# Tuning a nanobody against a cupin domain protein

Our target is an (S)-ureidoglycine aminohydrolase cupin domain-containing protein from Pseudomonadota.

Target sequence: MTNPAHVIAFETNGAPRATRVDDPALVDAPYDSKSWRCFESTDGRALSGIWEAGPHLERCACDYDEMCHILEGQVRLTDAEGAQRVFGPGDSFVVAAGFVGTWENLTHVRKVFFILTAAAI

Starting nanobody, numbered sequentially along the chain: QVQLQESGGGLVQPGGSLRLSCAASGFTLKGGYSYWVRQAPEKGLEWVSTIVGDGGYTYYKDSVKGRFTVSRDNAKNTLYLQMNSLKPEDAAQYYCAKIPRYIRHLADSDTTKFYRGQGTQVTVSS

Predicted starting complex, target first:
């Protein structure tokens, strides 16, 4: 199977990058995640792919934009003032630069992501 | 190479104030996660406050909100923690720490490094 030139299908049949997050600045309880980095822009400022992880609560202060599209599970975003929103399968949203709050996987979550940064990754 | 040096600890009475400093060398504090953790005797490390990103977004453990302010002077490459209205429960060894690059949910364990200084003691007694 071949893709058209400059067309990148997001696939998870290869080995993921596995990550454990355990720093007390980020989490009170550690969690593991997997990601597949399917696309990186030529200038190094955009990164996209698939991510998944089990339940966890992470403190976030984002200086980059991230578009998320939820494939499986439920995510709760809470801002610094306590306002909350839950997203589930089929939902799309952006966590924009300047967000301060928490990201919580209420369940196992699988999502598509697209990240744009001000400087090369 | 990478060095974090805390200072500014000391003895204060309850209700008093201290300003902690953390001078960084070997890397730039701008960007990434720069944070304070503390450890009281026979306790684990407890997160206190973080400043992150080029814009300097901040957040705090609930028990210190409104009393502590984290800030960063990029020209001096120095992190600060202003501690007001100190309580006996704030007494601890305070450490500054750095995660130079962290993209949430994409941290690569081979490239995500964590640095911590030697600490400075804060004692609060009546």
């Amino acid at each position: 199977m071949t893709n058209p030139a400059h067309v990148i299908a997001f696939e998870t049949n290869g080995a993921p990058r596995a990550t454990r997050v355990d720093d007390p600045a980020l989490v009170d309880a550690p969690y593991d995640s997997k990601s597949w980095r399917c696309f990186e822009s030529t200038d190094g400022r955009a990164l996209s792919g698939i991510w998944e992880a089990g339940p966890h609560l992470e403190r976030c202060a984002c200086d980059y934009d991230e578009m998320c599209h939820i494939l499986e599970g439920q995510v709760r975003l809470t801002d610094a003032e306590g306002a909350q929103r839950v997203f589930g399968p089929g939902d799309s949203f952006v966590v924009a630069a300047g967000f301060v709050g928490t990201w919580e996987n209420l369940t196992h979550v699988r999502k598509v992501f697209f990240i744009l940064t001000a400087a090369a990754i | 190479q990478v060095q974090l040096q805390e200072s500014g600890g000391g003895l204060v009475q309850p209700g008093g104030s201290l300003r902690l400093s953390c001078a960084a060398s070997g890397f730039t504090l701008k960007g990434g996660y720069s944070y304070w953790v503390r450890q009281a005797p026979e306790k684990g490390l407890e997160w206190v406050s973080t400043i992150v990103g080029d814009g300097g977004y901040t957040y705090y453990k609930d028990s210190v909100k409104g009393r502590f302010t984290v800030s960063r002077d990029n020209a001096k490459n120095t992190l600060y923690l202003q501690m007001n209205s100190l309580k006996p429960e704030d007494a601890a060894q305070y450490y500054c720490a750095k995660i130079p690059r962290y993209i949430r949910h994409l941290a690569d364990s081979d490239t995500t490094k964590f640095y911590r200084g030697q600490g400075t003691q804060v004692t609060v007694s009546s």

Every structure and binding effect here is a computed prediction that only experiments could confirm.

## Round 1: Y35L/T50D

We begin with Y35L/T50D. The binder's Y35, in CDR1, hydrogen-bonds to target D23 and packs against D23 and A25, while T50 in CDR2 just grazes A25.

Predicted affinity is much lower, so the starting design remains the running best. No reliable pose emerges, but leucine cannot make that hydrogen bond, and aspartate may bury a charge.

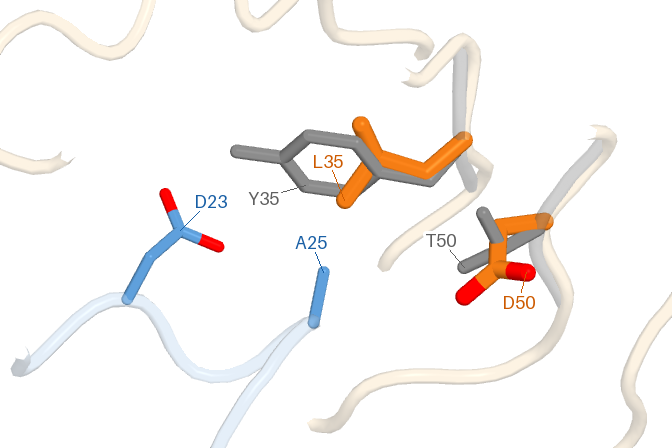
Y35L/T50D laid onto the earlier pose, with old side chains gray, new ones orange, and target D23 and A25 blue. These views use one predicted model apiece and draw its polar contacts as dashes; some don't hold up in repeat predictions, and the text doesn't count them.

## Round 2: V52A/F114T

In CDR2, V52 rests against target A61, and in CDR3, F114 lies against target D23.

With V52A/F114T, predicted affinity is essentially unchanged, and neither mutation is kept. Alanine hardly reaches A61, threonine hydrogen-bonds to D23, and binder L106 picks up target I121. Gains and losses may cancel.

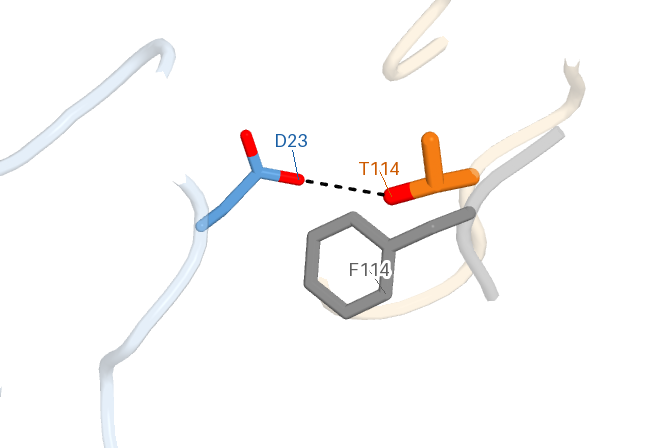
F114T beside target D23.

## Round 3: Y35V/S109E

Y35V/S109E replaces the tyrosine facing target D23 and A25, along with a CDR3 serine that has no steady partner.

The result is far lower predicted affinity and an uncertain pose. Valine has neither tyrosine's reach nor its hydroxyl, making it the likelier cause.

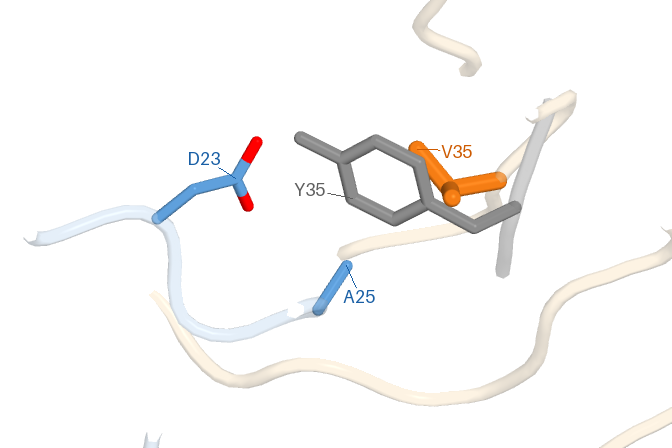
Y35V with target D23 and A25.

## Round 4: Y33Q/Y57H

Now consider Y33Q/Y57H. Y33 in CDR1 packs against target L26, and Y57 in CDR2 against target V100.

Predicted affinity is lower. There is no dependable pose to inspect, though more polar side chains may suit those hydrophobic partners poorly.

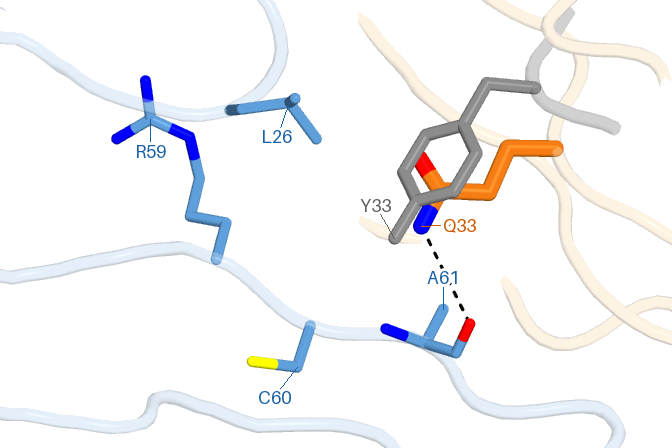
Y33Q near target L26, R59, C60 and A61.

## Round 5: Y57T/R104Y

Y57T/R104Y alters the contact with target V100 and a CDR3 arginine. That arginine lies against target E58, C60 and W103, makes a backbone hydrogen bond with Y64, and sits near the positive K111.

The pair gives lower predicted affinity, with no settled pose. Any relief of charge repulsion seems outweighed by disrupted packing at one or both sites.

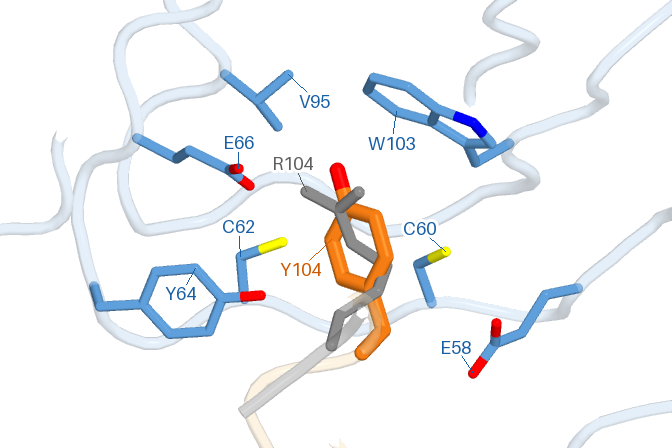
R104Y among target E58, C60, Y64, E66 and W103.

## Round 6: Y35N/Y59R

In Y35N/Y59R, one tyrosine is the partner of target D23 and A25, and the other, in CDR2, leans on target V100.

Here predicted affinity is much lower, and the binder cannot be placed reliably. Asparagine may be too short, and arginine may dislike a hydrophobic neighbour.

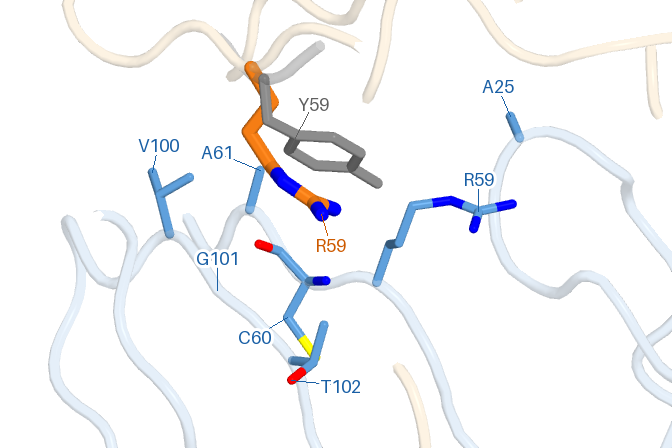
Binder mutation Y59R near target A61, V100 and G101.

## Round 7: V52I/I99L

Next comes V52I/I99L. Binder V52 touches target A61, and I99 in CDR3 touches target L26.

This variant has lower predicted affinity and no convincing pose. Both side chains stay hydrophobic, so size or branching probably matters at one site at least.

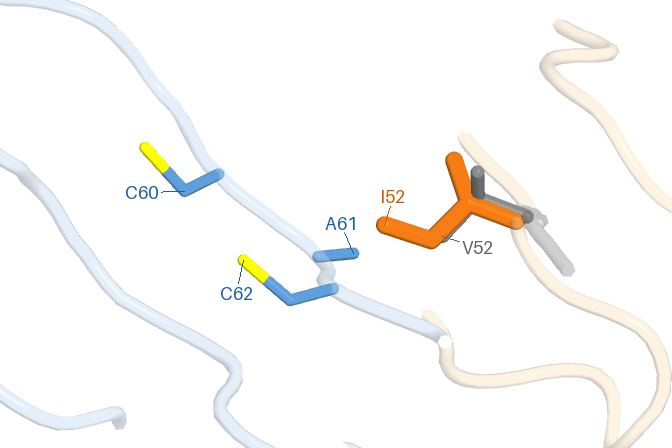
V52I laid onto the earlier pose, beside target C60, A61 and C62.

## Round 8: Y35W/S109N

Y35W/S109N puts tryptophan where tyrosine meets target D23 and A25, and changes the unengaged CDR3 serine.

Predicted affinity comes out lower, and the pose is unresolved. The drop is smaller than in the variants with leucine, valine or asparagine here, hinting that a ring preserves some packing.

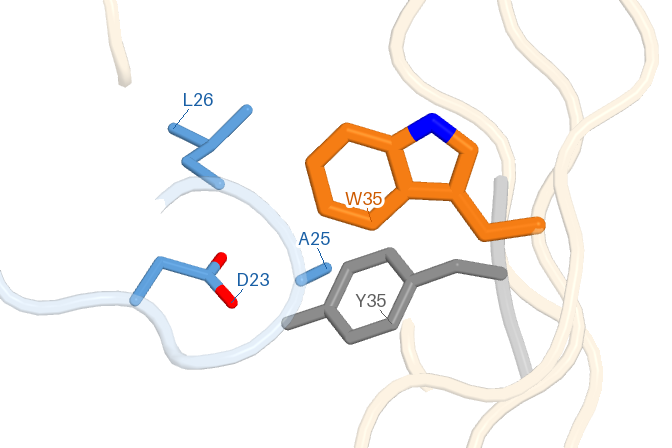
Y35W with target D23, A25 and L26.

## Round 9: Y33F/Y57F

Y33F/Y57F removes the hydroxyls from the rings that contact target L26 and V100.

Predicted affinity holds about level, and the starting design is still the running best. Binder F33 adds target C60 and A61, F57 adds A80, and V52 reaches V100. Meanwhile binder Y35, Y59 and R101 each lose packing. Neither hydroxyl appears essential.

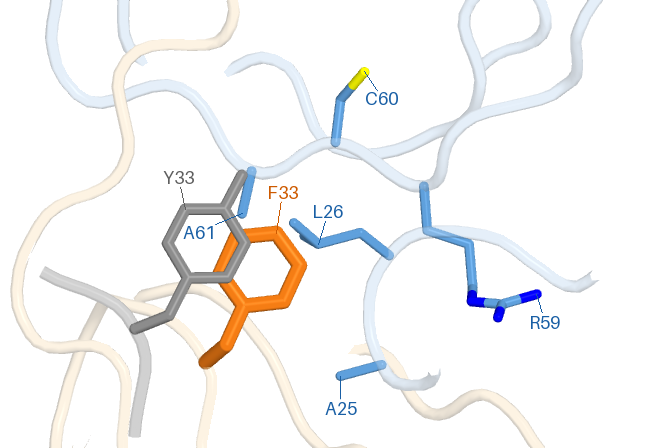
Y33F near target L26, C60 and A61.

## Round 10: Y33A/Y59L

With Y33A/Y59L, we replace the CDR1 ring on target L26 and a CDR2 ring on target V100.

Predicted affinity is higher, and this becomes the running best. Binder A33 only brushes target A61, while L59 packs against A80 and V100. Framework V37 and L45 now meet target A25 and P24 respectively, although binder Y35 loses D23 and W47 loses P24. Smaller side chains may let the nanobody settle differently, but we cannot credit either alone.

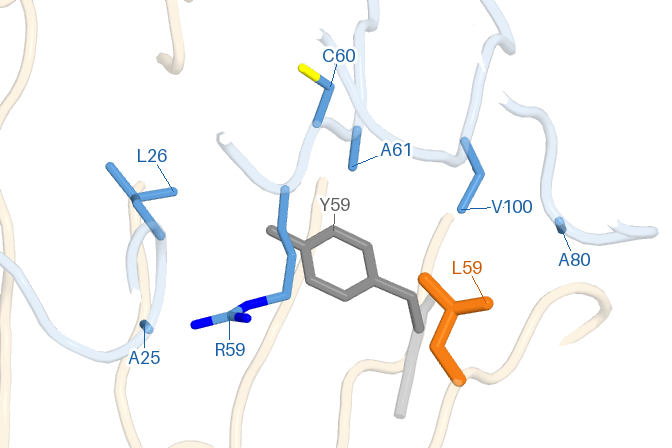
Y59L near target A61, A80 and V100.

## Round 11: R104N/D108W

R104N/D108W changes two CDR3 charges. In the running best, R104 touches target C60, Y64 and W103 and forms a salt bridge with E66. Binder D108 pairs with target R17 and R37.

We get far lower predicted affinity and no trustworthy pose. Neither replacement can form a salt bridge, which plausibly explains the loss.

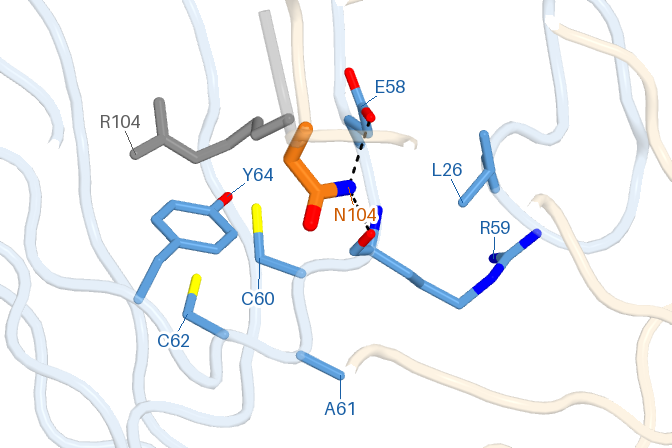
R104N among target E58, C60, C62 and Y64.

## Round 12: R101L/I103V

R101L/I103V is also in CDR3. R101 hydrogen-bonds to the backbone of target A120 and touches I121, while I103 packs against target Y64 and I121.

Together they make predicted affinity lower. Leucine loses the hydrogen bond and scarcely reaches I121, and valine contacts target Y64 and I115. New contacts elsewhere apparently fail to offset a looser hold on the target's tail.

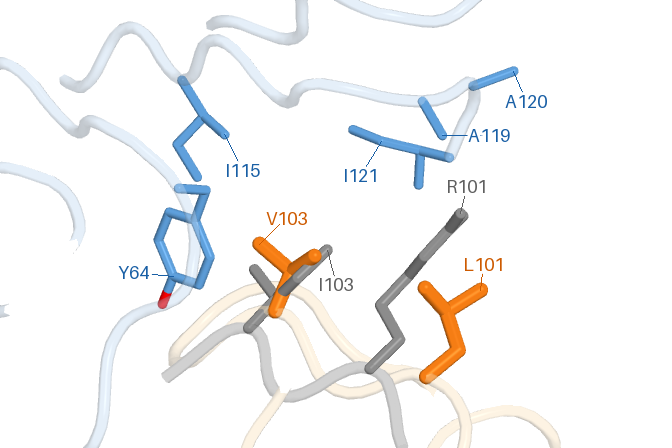
R101L/I103V with target Y64, I115, A120 and I121.

## Round 13: F114T

Now F114T comes alone, replacing a ring that lies against target D23 and L26.

Higher predicted affinity makes this the running best. Threonine keeps the packing on D23 and adds a hydrogen bond, and a hydroxyl probably suits that carboxylate better than a phenyl ring does. Binder R101 also gains a hydrogen bond to the backbone of target A119.

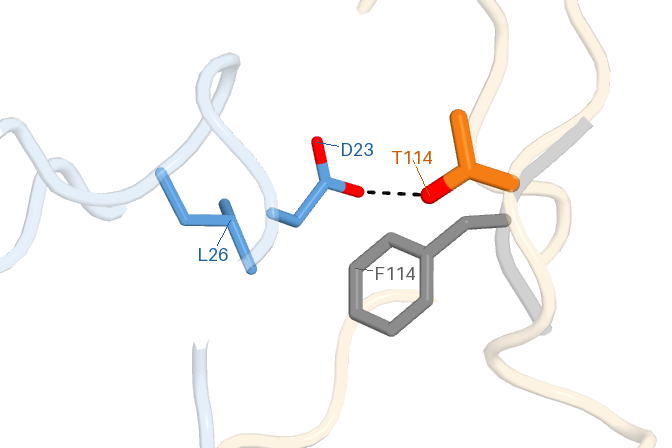
F114T beside target D23 and L26.

## Round 14: V52A/G55E

V52A/G55E takes us to CDR2, where V52 contacts target A61 and V100, and G55 has no lasting contact.

Predicted affinity moves higher, so both mutations join the running best. Alanine keeps V100, while the glutamate finds no steady partner. Binder W47 gains target A25, and L59 gains target G101, suggesting that less bulk lets the neighbours approach.

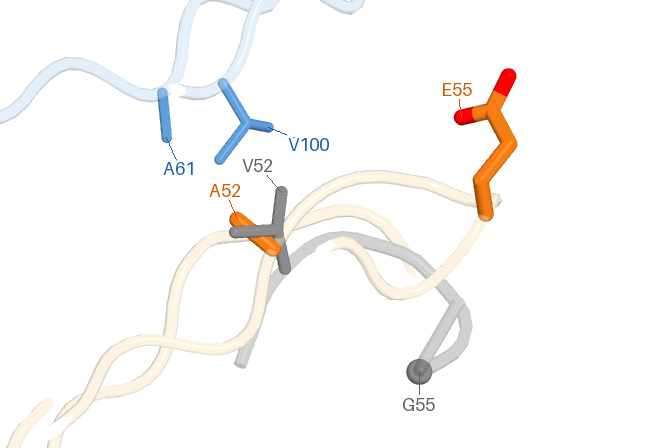
V52A/G55E with target A61 and V100.

## Round 15: A52V

A52V restores valine where alanine touches target V100, leaving binder E55 in place.

Predicted affinity is much lower. Valine regains target A61, but binder Y57 loses V100 and L59 loses G101. This isolates the value of alanine, which probably makes room for the rest of CDR2. Yet V52A/F114T is neutral in round 2, so the benefit seems to depend on the surrounding residues.

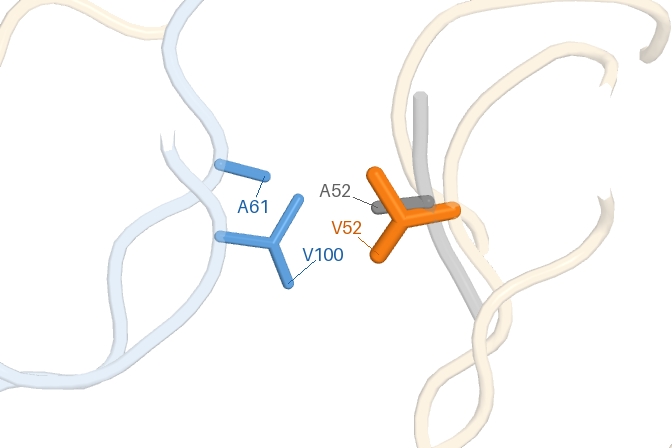
A52V beside target A61 and V100.

## Round 16: Y35F/Y102W

Y35F/Y102W changes two aromatics. Binder Y35 now rests on target A25, and Y102 in CDR3 packs against target L26 and E58, hydrogen-bonding to the latter.

The outcome is lower predicted affinity. Phenylalanine retains A25, while tryptophan adds target C60 but gives up the bond to E58. That bond may be the cost, though the two mutations are not separated.

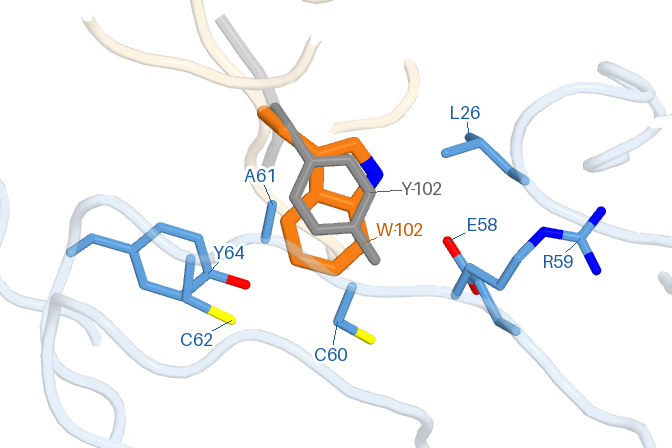
Y102W among target L26, E58 and C60.

## Round 17: L59Y/A107D

For L59Y/A107D, binder L59 starts against target A80, V100 and G101. A107 in CDR3 packs against target T19 and makes a backbone hydrogen bond with it.

Predicted affinity ends up lower. Tyrosine adds hydrogen bonds to the backbone of V100 and G101, and binder D110 gains a salt bridge with target R17. However, D107 only skims target T19 and V21, and binder R104 loses target E58. Those losses may outweigh the new bonds.

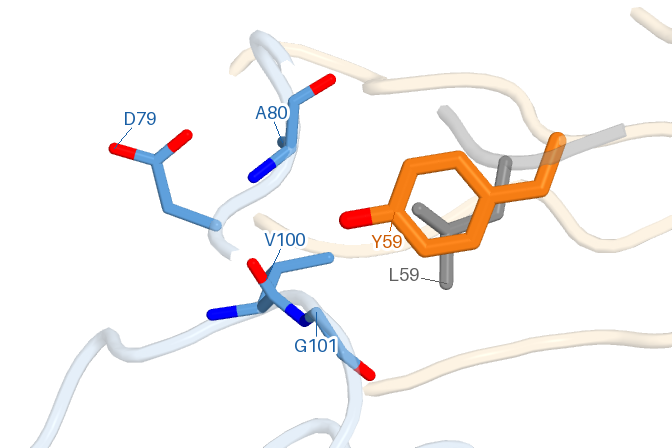
L59Y with target A80, V100 and G101.

## Round 18: A33Y/A52V

A33Y/A52V restores two starting residues, where binder A33 grazes target A61 and A52 touches target V100.

Predicted affinity is far lower. Tyrosine contacts target L26 and hydrogen-bonds to the backbone of A61, and valine shifts onto A61. Binder Y35 recovers its bond to target D23, but V37 loses A25, and L59 loses A80 and G101. The bulk seems to push the nanobody back toward its original seating.

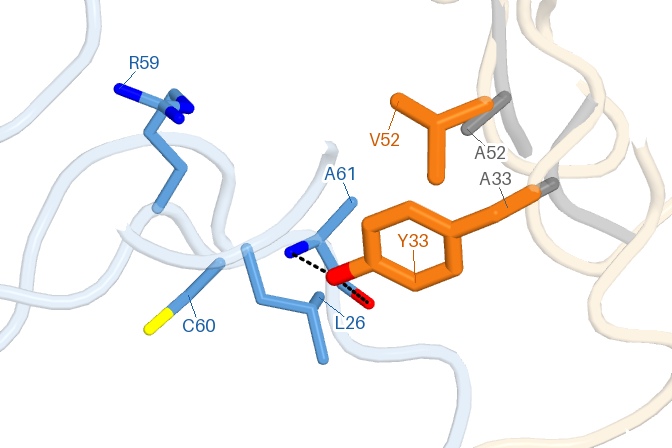
A33Y/A52V near target L26, C60 and A61, with the old binder laid onto the new pose.

## What this target wants from a binder

The overall best comes from round 14 and carries Y33A/V52A/G55E/Y59L/F114T. Its predicted affinity is far higher than the starting design's, and its interface is modelled with confidence.

Final sequence: QVQLQESGGGLVQPGGSLRLSCAASGFTLKGGASYWVRQAPEKGLEWVSTIAGDEGYTLYKDSVKGRFTVSRDNAKNTLYLQMNSLKPEDAAQYYCAKIPRYIRHLADSDTTKTYRGQGTQVTVSS

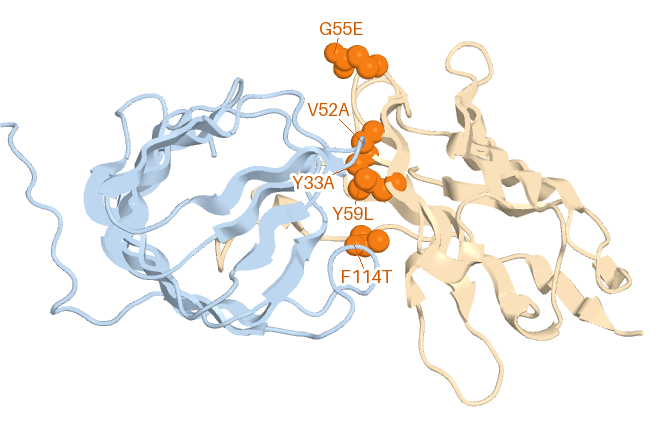
The final complex, with the target pale blue, the binder pale orange, and side chains that differ from the start as orange spheres.

The predictions favor a compact hydrophobic face on the binder. That means alanine at 52, with Y57 and L59 covering target A80 and V100, and probably a small residue at 33. Y35 and framework V37, L45 and W47 cover target P24 and A25. E55 has no demonstrated role.

In CDR3, they favor matched polar partners: T114 for target D23, Y102 for E58, D108 for R17 and R37, and R101 for the backbone of the tail. Binder R104 lies against target E58 and W103, and A107 against target T19.

They argue against added bulk at 52 and against stripping those CDR3 charges. Every variant replacing Y35 also has lower predicted affinity, though each carries a second mutation. Extra hydrogen bonds are no guarantee, and a side chain appears to serve best when it lets its neighbours keep their contacts.